Target, DUF2442 domain-containing protein: MQWDVVEVKLCGEYALQVRFRDGVEGRVSFLPSFFRGVFASLKDQAQFNQVRLIEGVVTWPGELDLAPDAMHDEIKRNGHWLLA

Starting nanobody, numbered sequentially along the chain: EVQLVESGGGLVQPGGSLRLSCAASGFEFKIWDMSWVRQAPGKGLEWVATIGASGTYIYYVDSVKGRFTISRDNAKKSLYLQMNSLRAEDTAVYYCARVNRYSEGGQTTLEIDHRGQGTLVTVSS

Predicted starting complex, target first:
């Protein structure tokens, strides 16, 4: 799909650089306030740094992921996605 | 508009100290890794120190370890470099930089996203 992520890289303490199949790319950044509920474990850098791609989806251990269509929409609209 | 404004440079004798400051505006300072980089006359840019968004990650080039201390205050949107035991080879324009820090396979690569106009530090008798 056009919103399949084809590359994800750590580019800061709580930041990812992503590129989609259709060539859209941008920075995904996380405010500390985002790390609550099911995402609370990702405040730990050792956990956050384990990000990977599974079938075009940005994913962490524990089946935590970010919706690629929402990410694509935000990056296309704003050039980046700030999660809070 | 992303703005980074350095201050605190000046003329100092060898063995002296200076504290550099950087005021950030126009972006969410607390989610960005930040660096000090410097450029000596006629030379290229040299990475001096890097600090992660939370202040937990800290890195120094070997030539400044034990002499320089990088710090940040996210509430004041400010980055600092305390420089002690200054040497003539520390003479340079010092830049505050917002950076991307890539880590892969045990390797770290830094990329300047934005930098300020710099502040001159001259270490001379």

All structures and binding outcomes here are computed, not measured.

## Round 1: D33A

For the D33A variant, predicted affinity falls sharply against the starting design, which remains the reference. In the binder's CDR1, Asp33 rests against target Gly12 and hydrogen-bonds to the backbone of target Glu13. Alanine removes a negative charge close to Glu13 but cannot make that bond, and the variant has no reliably modelled pose. The bond probably outweighs any repulsion between the two acids.

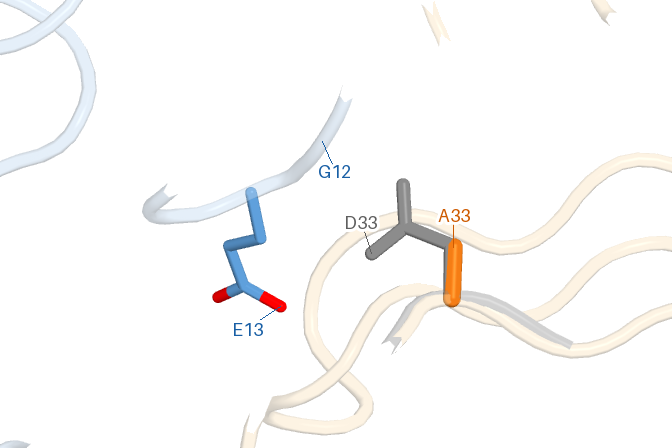
D33A overlaid on the reference pose, with the old side chain gray, the new one orange, and target Gly12 and Glu13 blue. Here and below, any dashes link polar atoms that lie close in one sampled model; the text goes by what most predictions agree on, which may be fewer bonds.

## Round 2: T56L

T56L has essentially no predicted effect on binding to the target and is not kept. Thr56 in CDR2 only grazes target Glu13, and leucine finds no consistent partner. Binder Tyr57 gains packing against target Glu13 and Gln45, without evident net benefit.

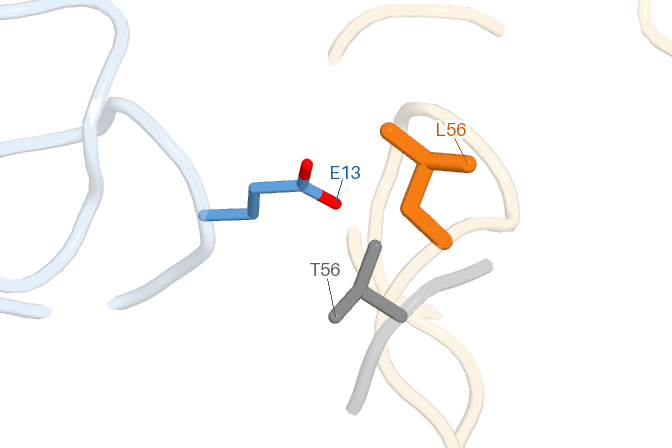
T56L beside target Glu13.

## Round 3: G52Y

Adding G52Y to the binder should make binding much weaker, so the reference stands. Gly52 in CDR2 lies just within reach of target Glu13, and with tyrosine the binder cannot be placed with confidence. There is probably too little room for an aromatic ring.

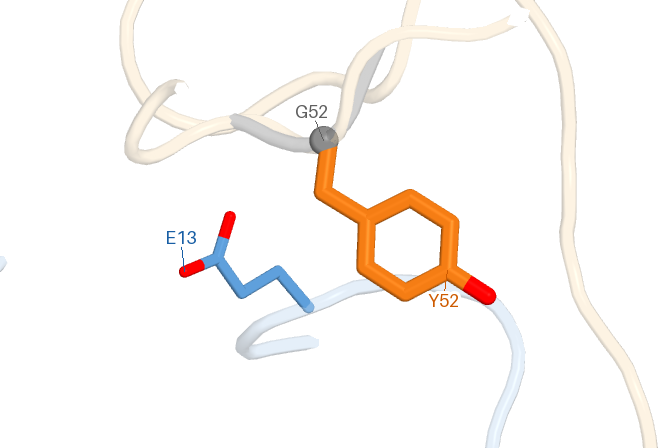
G52Y overlaid on the reference pose, near target Glu13.

## Round 4: E28D

Here E28D keeps predicted binding steady and is not carried forward. Glu28 in CDR1 lies against target Leu31, whereas the shorter aspartate gives up that contact and brushes target Leu82. The glutamate's packing appears to contribute little.

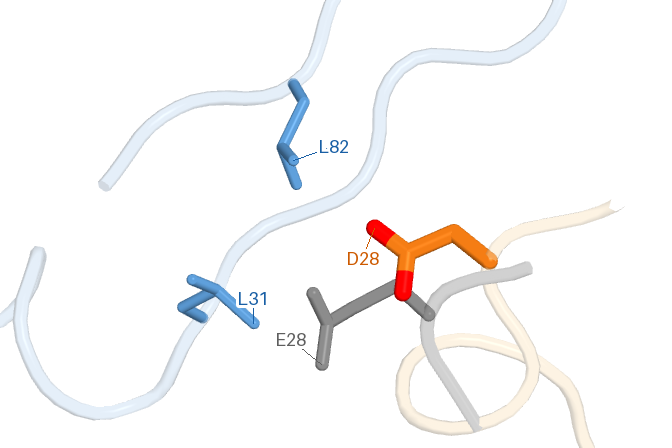
E28D with target Leu31 and Leu82.

## Round 5: R101M

Once R101M is introduced, the nanobody is predicted to be a weaker binder, and arginine stays. Arg101 in CDR3 pairs its backbone with that of target Cys11 and Gly12 through hydrogen bonds. Methionine has the same backbone groups, yet the variant's pose is uncertain, so these contacts alone do not explain the loss.

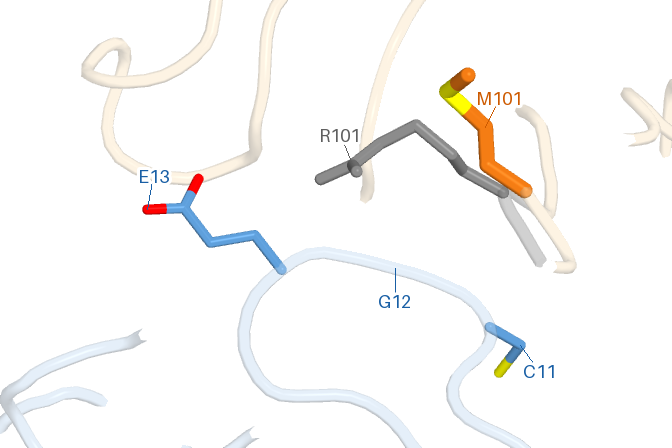
R101M alongside target Cys11, Gly12 and Glu13.

## Round 6: W32D

Introduce W32D and the result is a large decline in predicted binding, leaving the reference unchanged. Trp32 in CDR1 lies against target Arg27, and no convincing complex emerges with aspartate. Although an acid could pair with arginine, this spot seems to need the broad aromatic surface more than an opposite charge.

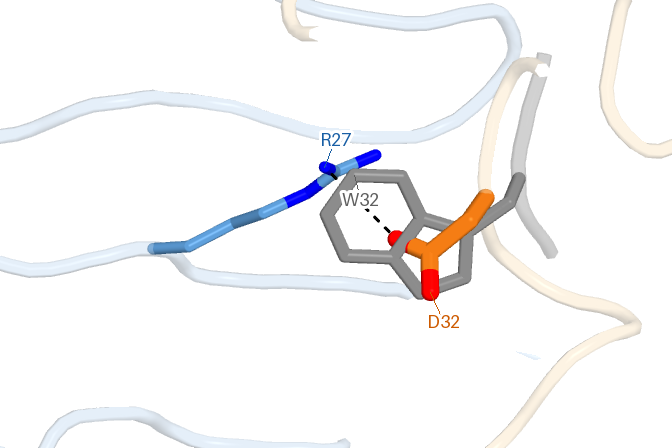
W32D next to target Arg27.

## Round 7: D33N

For the D33N variant, computed affinity drops steeply, and the binder keeps Asp33. Its contacts with target Gly12 and the Glu13 backbone give way to an unreliable pose. Asparagine is similar in size but neutral, which suggests that the carboxylate matters as a strong hydrogen-bond acceptor.

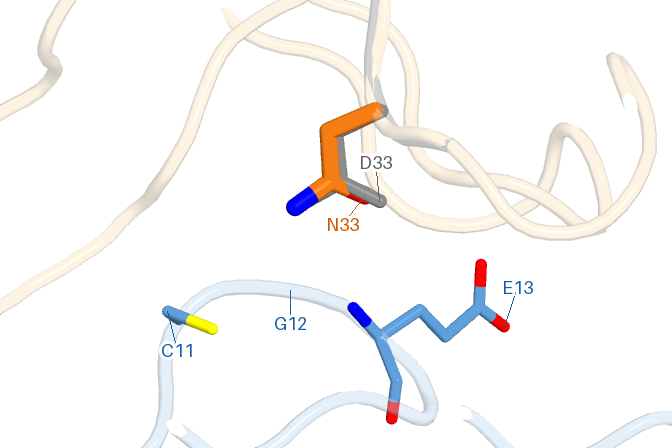
D33N overlaid on the reference pose, with target Cys11, Gly12 and Glu13.

## Round 8: S103L

S103L is predicted to be favorable for binding the target, and this variant becomes the reference. Ser103 in CDR3 scarcely reaches target Leu10, while leucine settles against it. The gain likely comes from burying nonpolar surface that the small, polar serine leaves uncovered.

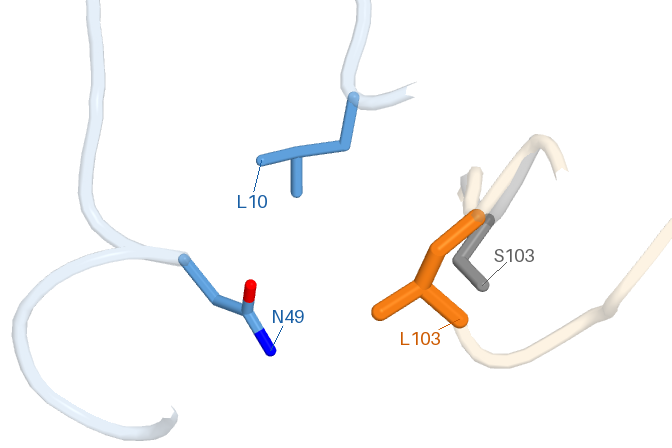
S103L with target Leu10 and Asn49.

## Round 9: G52K

Adding G52K to the reference should weaken binding greatly, so it is dropped. Binder Gly52 makes only glancing contact with target Glu13, and the lysine variant has no dependable pose despite its complementary charge. As with tyrosine, the likely problem is bulk, or the loss of a backbone shape that glycine allows.

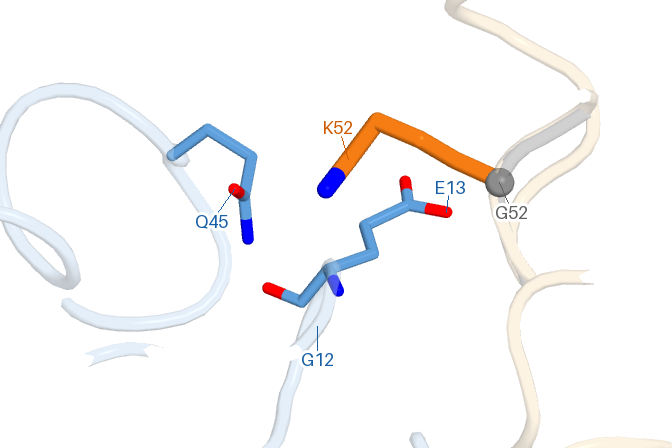
G52K overlaid on the reference pose, with target Gly12, Glu13 and Gln45.

## Round 10: Y102F

Here Y102F leaves modelled binding about level, and tyrosine is retained. In the reference, Tyr102 of CDR3 sits against target Cys11, while phenylalanine contacts both Cys11 and target Lys9. The ring seems to do the work, with the hydroxyl dispensable.

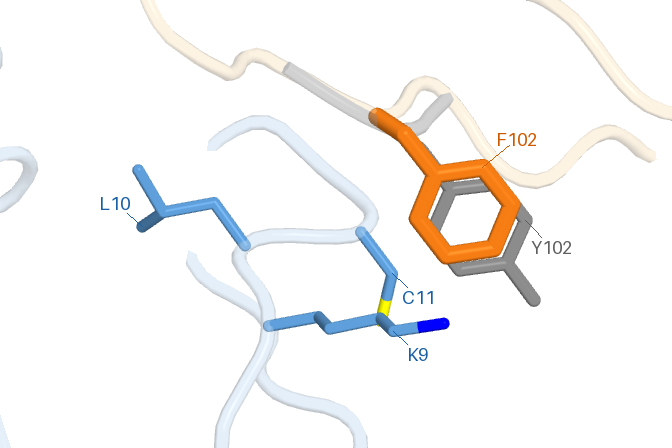
Y102F beside target Lys9, Leu10 and Cys11.

## Round 11: R101Y

Once R101Y is introduced, the nanobody is expected to bind far more weakly, and the reference holds. Binder Arg101 makes backbone hydrogen bonds with target Cys11 and Gly12, but tyrosine yields no trustworthy pose. Since methionine also loses ground, arginine may help hold CDR3 in shape, though the contacts do not show this.

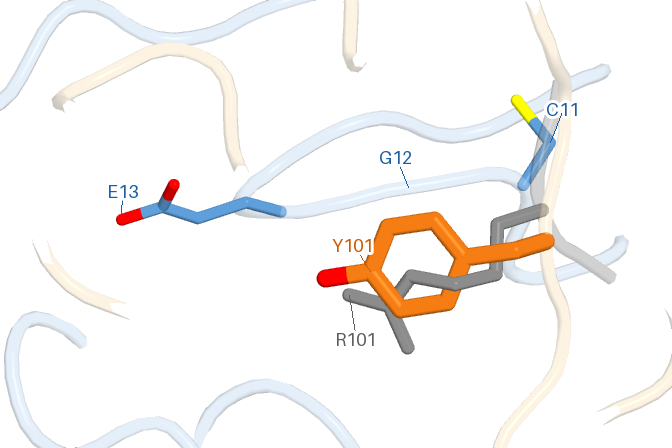
R101Y with target Cys11, Gly12 and Glu13.

## Round 12: L103I

Introduce L103I and there is no real shift in predicted binding, so the binder keeps Leu103. Both isomers lean on target Leu10. This contact apparently calls for a hydrophobic side chain of about this size, wherever it branches.

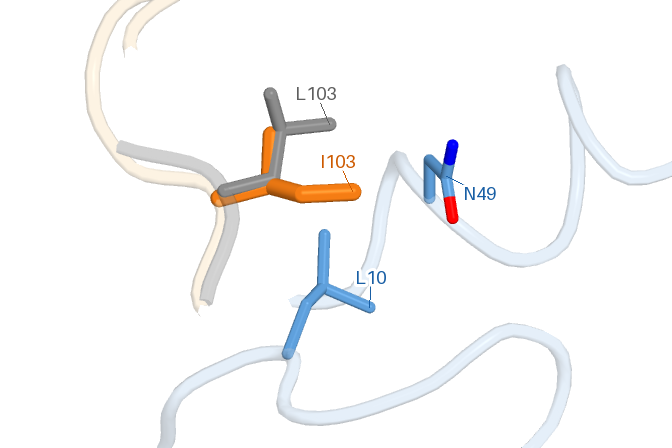
L103I near target Leu10 and Asn49.

## Round 13: S54F

For the S54F variant, predicted affinity improves, and the reference becomes S54F+S103L. Ser54 in CDR2 hydrogen-bonds to target Glu13 through both backbone and side chain. Phenylalanine keeps the backbone bond and trades the other for packing against target Glu13, Tyr14, Leu31 and Pro32. Covering this largely nonpolar patch probably more than repays the lost hydroxyl.

New backbone hydrogen bonds may also help: binder Gly55 and Thr56 now engage target Glu13, and binder Ile31 engages target Arg27.

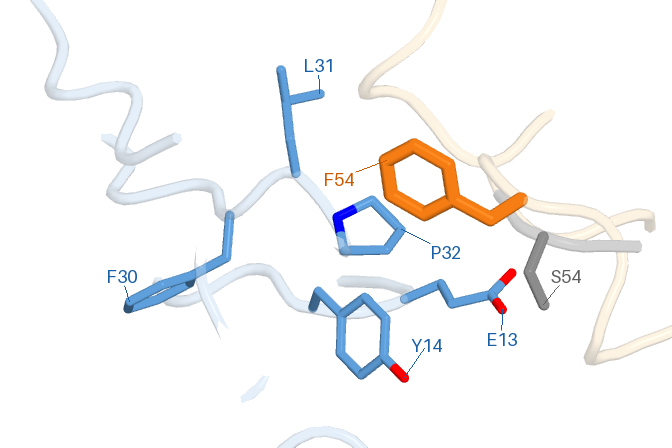
S54F among target Glu13, Tyr14, Phe30, Leu31 and Pro32.

## Round 14: F54H

F54H is predicted to be about neutral for binding the target, and Phe54 stays in the reference. Histidine preserves the same packing and the backbone bond to target Glu13. It adds a hydrogen bond to the backbone of target Phe30, while the backbone of binder Tyr57 gains one to Glu13. The cost of burying a more polar ring may cancel these gains.

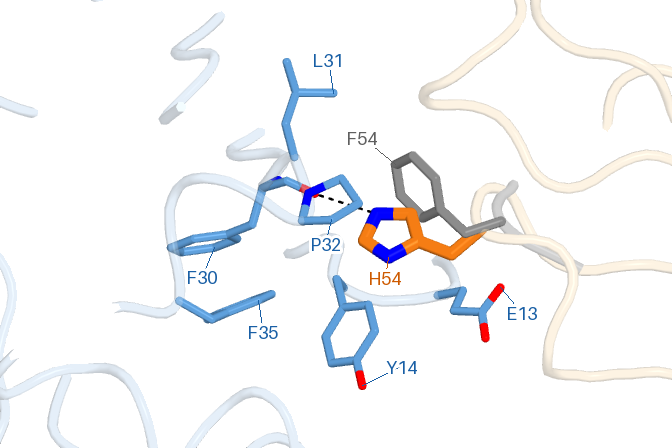
F54H with target Glu13, Tyr14, Phe30, Leu31, Pro32 and Phe35.

## Round 15: T56L

Adding T56L to the current binder should make binding tighter, and the reference becomes S54F+T56L+S103L. Binder Thr56 now bonds to target Glu13 through both backbone and hydroxyl. Leucine retains the backbone bond and nestles against target Glu13 and Tyr14. The backbone of binder Tyr57 also bonds to Glu13, and the like charge of binder Asp33 is no longer close to that glutamate.

The same substitution makes no appreciable difference in round 2. Plausibly Phe54 seats CDR2 so that leucine can reach Tyr14, although the two backgrounds also differ at position 103.

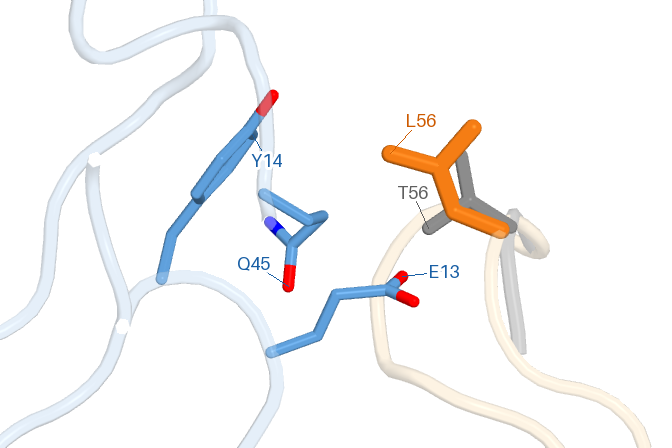
T56L with target Glu13, Tyr14 and Gln45.

## Round 16: D33S

Here D33S lowers predicted binding severely and is discarded. Binder Asp33 contacts target Gly12 and bonds to the Glu13 backbone, whereas serine merely skims Gly12 and loses the bond. Together with alanine and asparagine, this points to a need for both the reach and the carboxylate of aspartate.

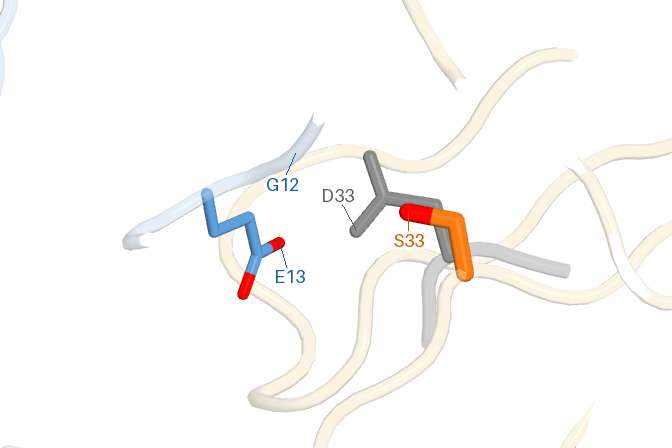
D33S beside target Gly12 and Glu13.

## Round 17: L56R

Once L56R is introduced, the nanobody becomes a much weaker binder in the prediction, so leucine stays. Arginine keeps the backbone bond and packing with target Glu13, but exchanges packing on target Tyr14 for hydrogen bonds to Tyr14 and the backbone of target Lys43. Binder Gly55 loses its backbone bond to Glu13, and binder Asp33 again lies near that acid. The new polar contacts apparently cannot offset the lost hydrophobic contact and the disturbance around Glu13.

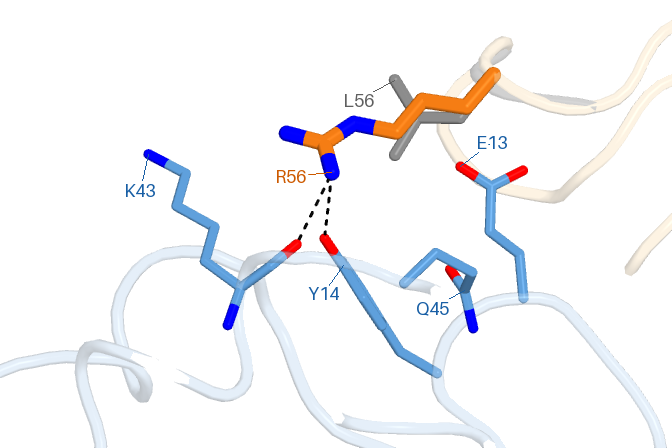
L56R with target Glu13, Tyr14, Lys43 and Gln45.

## Final design

The best design overall is S54F+T56L+S103L, predicted to bind far better than the start and modelled with a confident interface.

Its sequence: EVQLVESGGGLVQPGGSLRLSCAASGFEFKIWDMSWVRQAPGKGLEWVATIGAFGLYIYYVDSVKGRFTISRDNAKKSLYLQMNSLRAEDTAVYYCARVNRYLEGGQTTLEIDHRGQGTLVTVSS

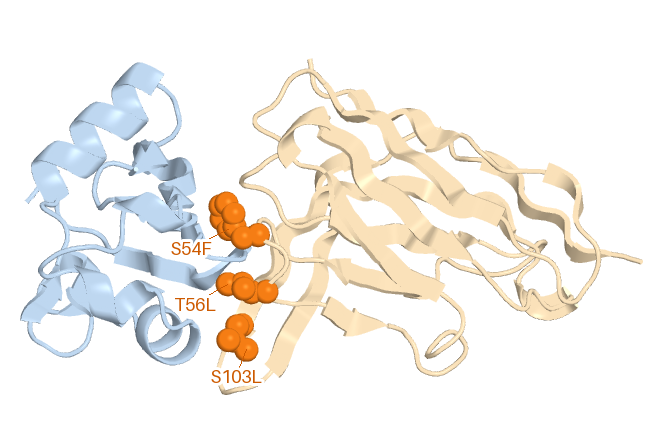
The whole final complex, with the target pale blue, the binder pale orange and the S54F+T56L+S103L side chains as orange spheres.

## What this target wants

The predictions favor a binder that grips the target's Cys11 to Glu13 stretch with hydrogen bonds. The CDR2 backbone from Ala53 to Tyr57 engages target Glu13, binder Asp33 bonds to that residue's backbone, and binder Arg101 pairs with the backbone of target Cys11 and Gly12.

Around this core, they favor rings and hydrophobic side chains. Binder position 54 suits phenylalanine or histidine against target Tyr14, Leu31 and Pro32, and position 103 suits leucine or isoleucine against target Leu10. With Phe54 and Leu103 present, position 56 prefers leucine against target Tyr14. Binder Trp32 is best kept against target Arg27, while position 102 accepts tyrosine or phenylalanine and position 28 either acid.

The predictions argue against bulky residues at binder position 52 and against replacing Asp33 or Arg101. They also discourage choosing a side chain for opposite charge alone, since W32D near target Arg27, and G52K and L56R near target Glu13, each sharply weaken computed binding.